# An antibody Fv against ribosomal protein bL17

The surface this antibody covers on large ribosomal subunit protein bL17 of Mycoplasma pneumoniae combines helices, strands and a loop, offering aromatic side chains, exposed backbone and scattered charges.

Target: MSYINKPGKTSAWRVMTVRQQVSAVLAYGKIETTLKKAKNTQKRLDKLITLAKVDNFNNRRQVKKWLLNTNLFDVDQLMDHLFSKVAPKYEKTPGGYSRVLKLGPRRGDATEMAILQLTDAKYK

Starting Fv: VH: QVQLQESGPGLVKPSETLSLTCTVSGFSVSDYAWHWVRQAPGKGLEWLGVITQGDLTKYNTPFTSRLTISVDTSKNQFSLKLSSVTAADTAVYYCARLYDYYFDHWGQGTLVTVSS VL: EIVLTQSPDFQSVTPKEKVTITCRASQSVSSYLHWYQQKPDQSPKLLIKHASTLHSGIPSRFSGSGSGTDFTLTINSLEAEDAATYYCQQGSSAPFTFGQGTKLEIK

Modelled complex:
């Protein structure tokens, strides 16, 4: 059960959003979201990729805390994909496995939008 | 602008392998998830499977043993192979792009007839 | 597998009349229900995304509503060019599925 000491959205809601978006990036390679959400999710995504460079029980447990089922793949499939395919591509890269591309404000509320995507050879 | 174009033989013999290619223009094939959907004559649409940017594949249950979807980045193409075909596999085959949970781009479709 | 059932299967309609097509999902798809138009010998064309959002370039006479399991496509003033088959599609969970289709003819 989360606890909150400030008005507005809870920390549990922020964590759930990051979990949903990290999982979607692993399933689809990129997402479109608000700039603020993209930057928050990027921080967690890069940490998960760093953990996944070393495939052991403890690291799998830590990564699994952050994943959710998507419409295509369940958590176990995303875990295997991350550890066996995604993280190995960045073995020689010390950090910065993803990028945020600004798209400008959306209509209506002018919220700044962005794409969060992985930066590997398959995305260039 | 994104364009998708199916190509491949229009006639395939029973028990052989149906092979189709989708050529992508306007974007890199590495930038999106790519789908195959088919439609038997006079029937509805049936999703076959997907390949994602990470080379993850998912196939509709009836096709898991017969279907292979792959990508050729050097040609900016993705492909479908369906083995052991029968007359029931006669259909128009579409390649498609999924964006934000819906199919926003479709190829023109190519009819494949399975007949002796 | 999520089954989508459309109603009616077929309808012949006079121009300028209102047409309503329904799609029922066998389990909740939230708002991940989309509508496509398909004319003979053509590929499907996206009309409505996320249950109610009109796709770019689609005439405003088309609208969609619903969430969960029950969805409706409405054509408020039917045009002759709207003669086609209409499909709903769920994007909530693979395998992605389509309704059986609703064929509209113009009288």
């Amino acid at each position: 059960m989360s606890y909150i000491n400030k008005p507005g959205k809870t920390s549990a809601w922020r964590v759930m959003t990051v979990r949903q978006q990290v999982s979607a990036v692993l399933a689809y390679g990129k997402i479109e979201t608000t700039l603020k959400k993209a930057k928050n999710t990027q921080k967690r995504l890069d940490k998960l990729i760093t953990l996944a460079k070393v495939d052991n029980f403890n690291n799998r447990r830590q990564v699994k805390k952050w994943l959710l089922n998507t419409n295509l793949f369940d958590v176990d499939q995303l875990m295997d994909h991350l550890f066996s395919k995604v993280a190995p591509k960045y073995e020689k890269t010390p950090g910065g496995y993803s990028r945020v591309l600004k798209l400008g404000p959306r209509r209506g509320d002018a919220t700044e939008m962005a794409i969060l995507q992985l930066t590997d050879a398959k995305y260039k | 602008q994104v364009q998708l174009q199916e190509s491949g033989p229009g006639l395939v013999k029973p028990s052989e392998t149906l092979s189709l290619t989708c050529t992508v223009s306007g974007f890199s094939v590495s930038d999106y998830a790519w789908h195959w959907v088919r439609q038997a004559p006079g029937k509805g649409l049936e999703w076959l499977g997907v390949i994602t940017q990470g080379d993850l594949t998912k196939y509709n249950t009836p096709f898991t043993s017969r279907l292979t979807i792959s990508v050729d980045t050097s040609k900016n193409q993705f492909s479908l192979k369906l083995s052991s075909v029968t007359a029931a596999d006669t259909a128009v085959y579409y390649c498609a792009r999924l964006y934000d949970y819906y199919f926003d781009h479709w190829g023109q479709g190519t009819l494949v007839t399975v007949s002796s | 597998e999520i089954v989508l059932t459309q109603s009616p299967d077929f309808q012949s309609v006079t121009p300028k009349e209102k047409v309503t097509i329904t799609c029922r999902a066998s389990q909740s798809v939230s708002s991940y229900l989309h509508w496509y138009q398909q004319k003979p010998d053509q590929s499907p064309k996206l009309l409505i995304k996320h249950a109610s959002t009109l796709h770019s370039g689609i005439p405003s006479r088309f609208s969609g509503s619903g969430s969960g399991t029950d969805f409706t496509l409405t054509i408020n003033s039917l045009e002759a060019e709207d003669a086609a088959t209409y499909y709903c599609q769920q994007g909530s969970s693979a395998p992605f599925t389509f309704g059986q289709g609703t064929k509209l003819e113009i009288k």

Numbering runs sequentially along each chain, and binder residues are marked VH or VL. At the start, CDR-H2 lies against target Y28, F73 and H81, while CDR-H3 and CDR-L3 meet the target loop around N71 and L72. All structures and binding effects here are computed predictions, untested by experiment. Each design is compared with the baseline, the best sequence so far.

## The target loop and the edge at K30

Is predicted binding diminished in the VL S92H design?

Result: No, it is essentially undiminished. Serine and histidine alike only graze target N71, suggesting that this CDR-L3 side chain contributes little. The baseline stays.

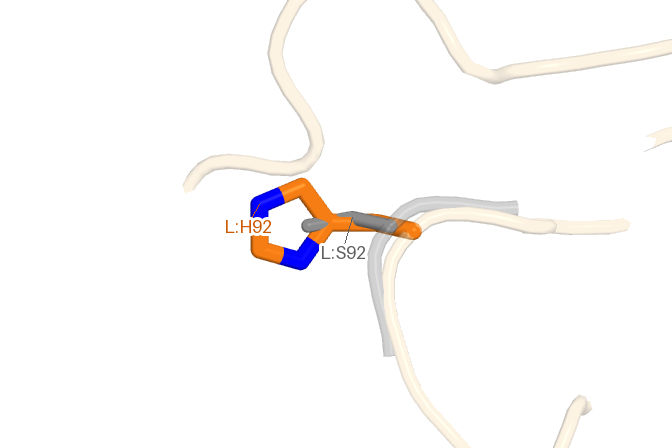
VL S92H, with the old side chain gray and the new orange; target residues, blue in other close-ups, are too distant to appear. These views use one predicted model apiece and draw its polar contacts as dashes; the text counts only contacts that most of the models share.

Would VH K58Y be expected to hurt the binder's grip?

Result: Yes, it should weaken binding. The CDR-H2 lysine hydrogen-bonds to the backbone of target L72 and rests against F73. With tyrosine, no reliable pose emerges; a rigid ring may be unable to replace the flexible chain and its amine. Lysine stays.

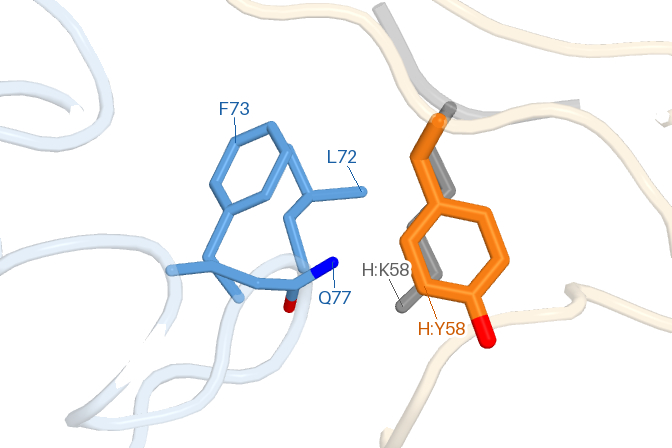
VH K58Y with target L72, F73 and Q77.

Does VH D31S leave the target bound more firmly in the model?

Result: No, about as firmly. The CDR-H1 aspartate scarcely reaches target K30, whereas serine bonds to it through its own backbone. Neighbouring residues gain contacts with target Y123, but VH T52 loses target F73, perhaps cancelling the gain. The substitution is dropped.

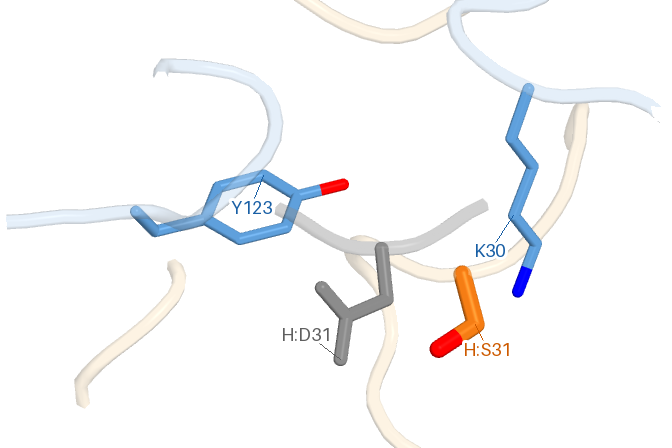
VH D31S with target K30 and Y123.

## The surface around target Y28

Does VH Q53R compromise predicted binding relative to the baseline?

Result: No, it is an improvement. In CDR-H2, glutamine lies against target Y28 and bonds to its backbone. Arginine makes a backbone-to-backbone bond there, bonds to the backbones of target G29 and L118, and lies along G29, K30 and Q117. Its reach apparently outweighs the like charge of nearby target R99. This becomes the baseline.

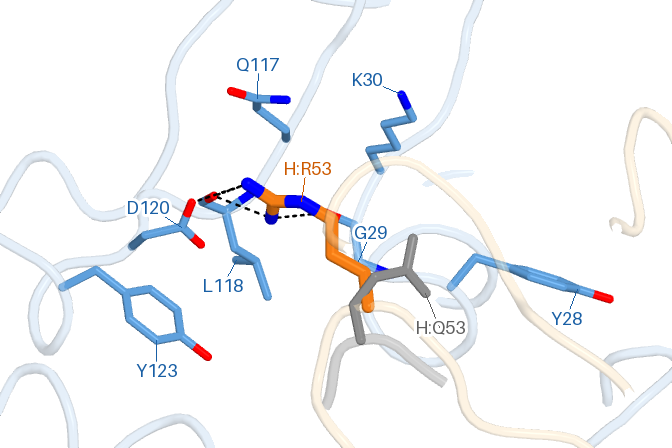
VH Q53R with target Y28, G29, K30, Q117 and L118.

Is VH Y32V/R53Y with VL S93D predicted to be affinity-enhancing, affinity-reducing or affinity-neutral?

Result: Roughly affinity-neutral. VH Y53 exchanges arginine's hydrogen bonds for others to target H81 and D120, and packs against a patch including Y28, V86 and L118, possibly an even trade. VH position 32 and VL position 93 remain peripheral. None is kept.

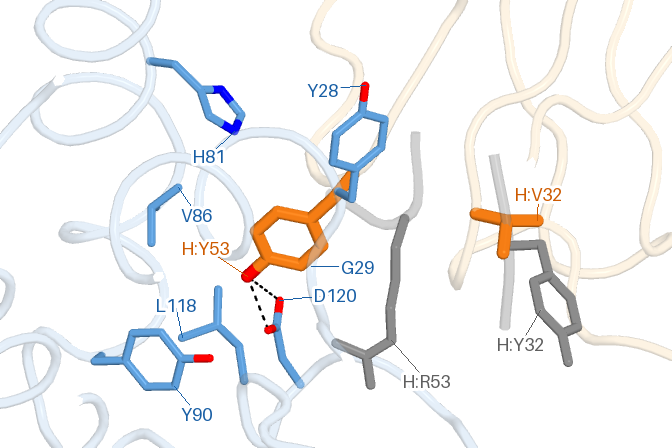
VH Y32V/R53Y with target Y28, G29, H81, V86, L118 and D120.

Is modelled binding diminished in the VH L56S design?

Result: Yes, greatly diminished. The CDR-H2 leucine nestles against the rings of target F73 and H81, and the serine design has no dependable placement. A small polar group probably cannot supply that hydrophobic contact. Leucine stays.

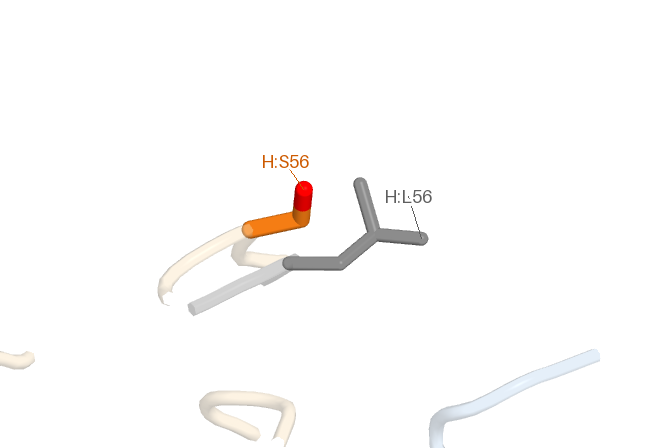
VH L56S, with the old binder overlaid on the new pose and no target residue near enough to draw.

Would VH L98Y hurt the predicted grip?

Result: No, binding should hold steady. This CDR-H3 position gives up leucine's packing against target Y28 for a tyrosine hydrogen bond to target N71, apparently a balanced exchange. The baseline is unchanged.

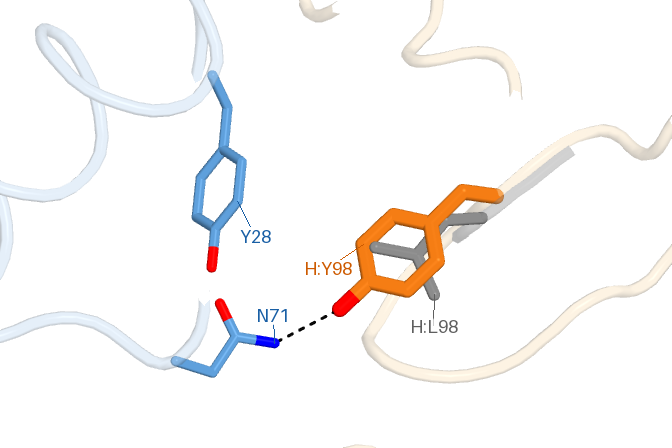
VH L98Y with target Y28 and N71.

Is VH D31E expected to hold the target more firmly?

Result: No, about as firmly. In this baseline, aspartate already has a salt bridge and a backbone hydrogen bond to target K30. Glutamate repeats both, so its extra length seems to add little. It is not kept.

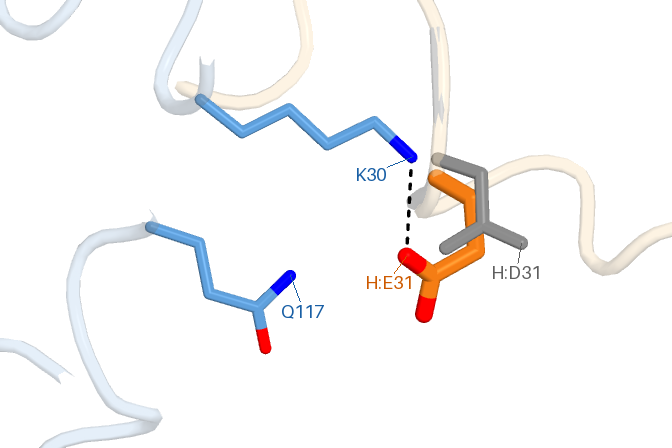
VH D31E with target K30 and Q117.

Does VH R53Q/T57R/L98E compromise computed binding?

Result: No, it improves it. VH E98 keeps leucine's packing against target Y28 and adds a hydrogen bond, as suits a carboxylate beside a tyrosine. The restored VH Q53 touches Y28 but lacks arginine's wider network. VH R57, replacing a threonine that skims target F73, approaches the like-charged target K85. Elsewhere, the VH G54 backbone gains a bond to target H81. Glutamate is a plausible contributor, but no design isolates it. All three substitutions enter the baseline.

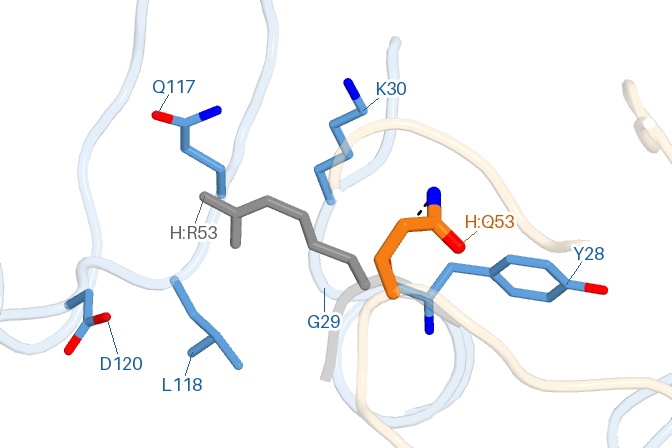
VH R53Q with target Y28, G29, K30, Q117 and L118.

How is VH Y101L best categorised: as enhancing, reducing or preserving predicted affinity?

Result: Reducing it. The CDR-H3 tyrosine spans target Y28 and N71, while leucine reaches only N71. The broad ring seems useful for bridging helix and loop, and it stays.

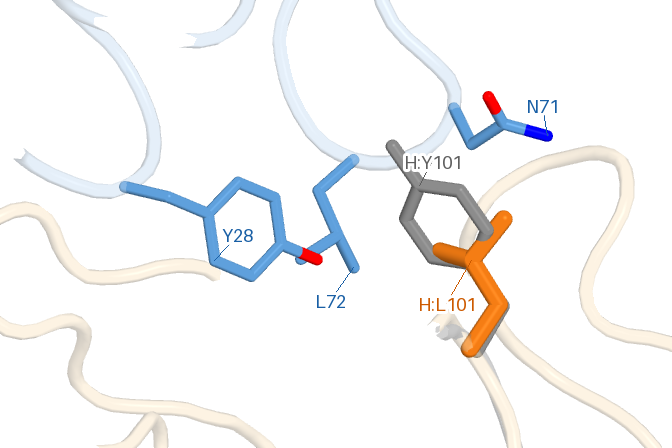
VH Y101L with target Y28, N71 and L72.

## CDR-H2 and the target helices

Does VH G54Y give firmer predicted binding than the baseline?

Result: No, about as firm. Tyrosine preserves glycine's backbone bond to target H81, bonds to Y123 and adds packing that includes Y28, V86 and L118. Meanwhile VH K58 loses its bonds to target L72 and Q77, which may offset the gain. Glycine stays.

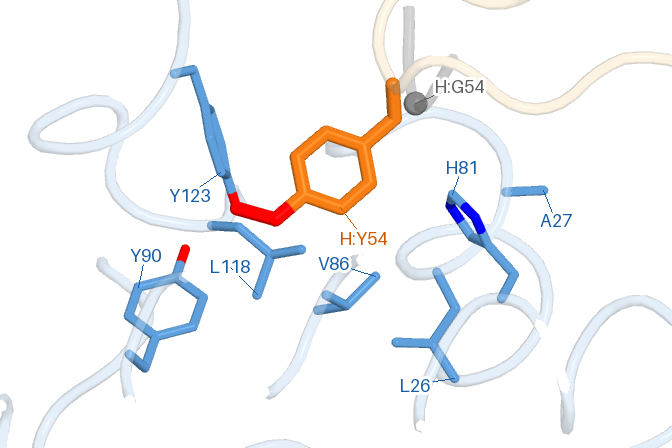
VH G54Y with target H81, V86, L118 and Y123.

Is binding predicted to diminish with VH T52Y?

Result: Yes, sharply. Threonine bonds to the backbone of target A27 and fits against Y28 and F73. The tyrosine design cannot be placed with confidence, plausibly because the space is too tight for a ring. Threonine stays.

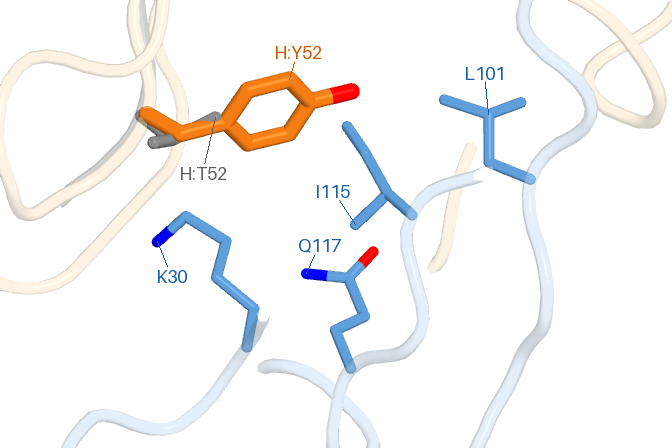
VH T52Y, with the old binder overlaid on the new pose, beside target K30, L101, I115 and Q117.

Would VH D31E/Q53F/L56M hurt the modelled grip?

Result: Yes, it should weaken binding. VH E31 turns a marginal contact with target K30 into a salt bridge. VH F53 leaves target Y28 for G29, L118 and A121. VH M56 keeps target F73 and H81 but trades A27 for Q77 and L78. VH T52 also loses target Y28. Withdrawal from that helix may matter, but no single substitution can be blamed. None is kept.

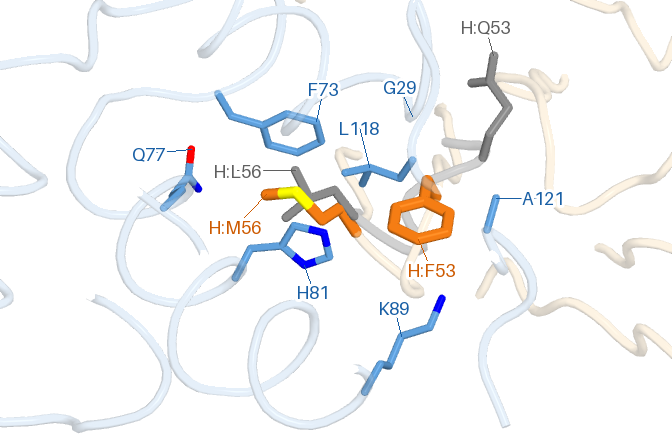
VH Q53F/L56M with target G29, F73, Q77, H81, L118 and A121.

## CDR-L3 and the target loop

Does VL A94W compromise expected binding?

Result: Yes, severely. Alanine pairs its backbone with that of target N71 and sits against L72. Tryptophan yields no trustworthy pose, suggesting that its bulk prevents this close approach. Alanine stays.

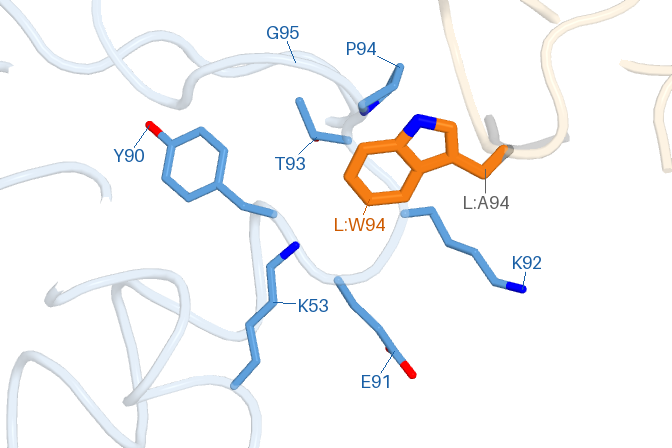
VL A94W, with the old binder overlaid on the new pose, beside target K53 and Y90 through G95.

Is VL G91S affinity-enhancing, affinity-reducing or affinity-neutral in the model?

Result: Affinity-enhancing. Both residues bond to target N71 through their backbone, so the local contacts do not explain the gain. Farther away, VH Y32 meets target K30, VH Q53 gains a backbone bond with target Y28, and VH R57 no longer sits near target K85. The fit may shift subtly. This becomes the baseline.

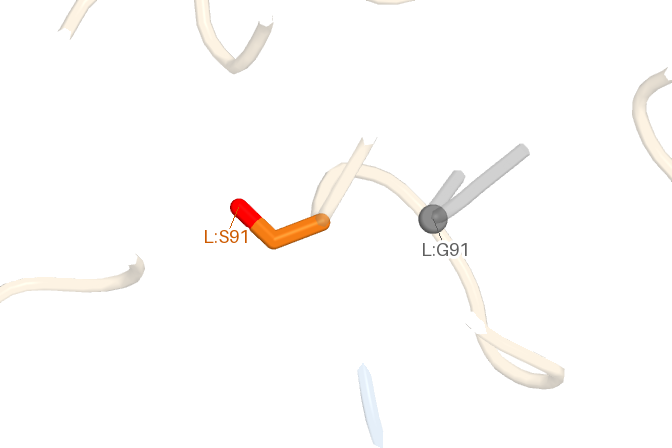
VL G91S, with no target residue near enough to draw.

Is predicted binding diminished by VH R57I with VL S93K/A94G?

Result: No, it is about the same. VH position 57 and VL position 93 only brush the target before and after. VL G94 keeps the backbone bond to target N71 but loses alanine's contact with L72, which VH W47 now meets, perhaps compensating. The baseline stays.

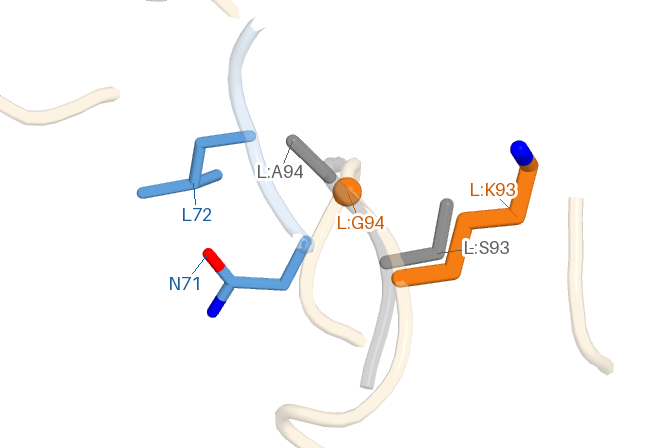
VL S93K/A94G with target N71 and L72.

## The whole interface

The best design carries VH T57R/L98E and VL G91S, and is predicted to bind far better than the start.

Final Fv: VH: QVQLQESGPGLVKPSETLSLTCTVSGFSVSDYAWHWVRQAPGKGLEWLGVITQGDLRKYNTPFTSRLTISVDTSKNQFSLKLSSVTAADTAVYYCAREYDYYFDHWGQGTLVTVSS VL: EIVLTQSPDFQSVTPKEKVTITCRASQSVSSYLHWYQQKPDQSPKLLIKHASTLHSGIPSRFSGSGSGTDFTLTINSLEAEDAATYYCQQSSSAPFTFGQGTKLEIK

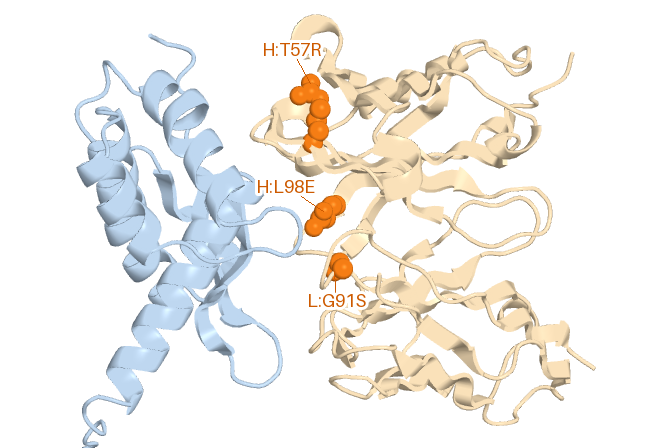
The final complex, with the target pale blue, the binder pale orange and side chains that differ from the start as orange spheres.

The predictions favor a binder that holds both target Y28 and the N71–F73 loop. In CDR-H3, that means an aromatic VH Y101 spanning them, with VH E98, favored as part of a combination, bonding to Y28. In CDR-H2, they favor compact VH T52 against target A27, hydrophobic VH L56 against target F73 and H81, and flexible VH K58 reaching the target L72 backbone. In CDR-L3, they favor serine at VL 91 and a small residue at VL 94, both bonding through their backbones to target N71.

VH 31, 54 and 57 and VL 92 and 93 appear more tolerant, and extra contacts alone do not ensure better predicted binding. The changes to avoid are bulky rings at VH 52, VH 58 or VL 94, a small polar residue at VH 56, and replacing the ring at VH 101 with leucine.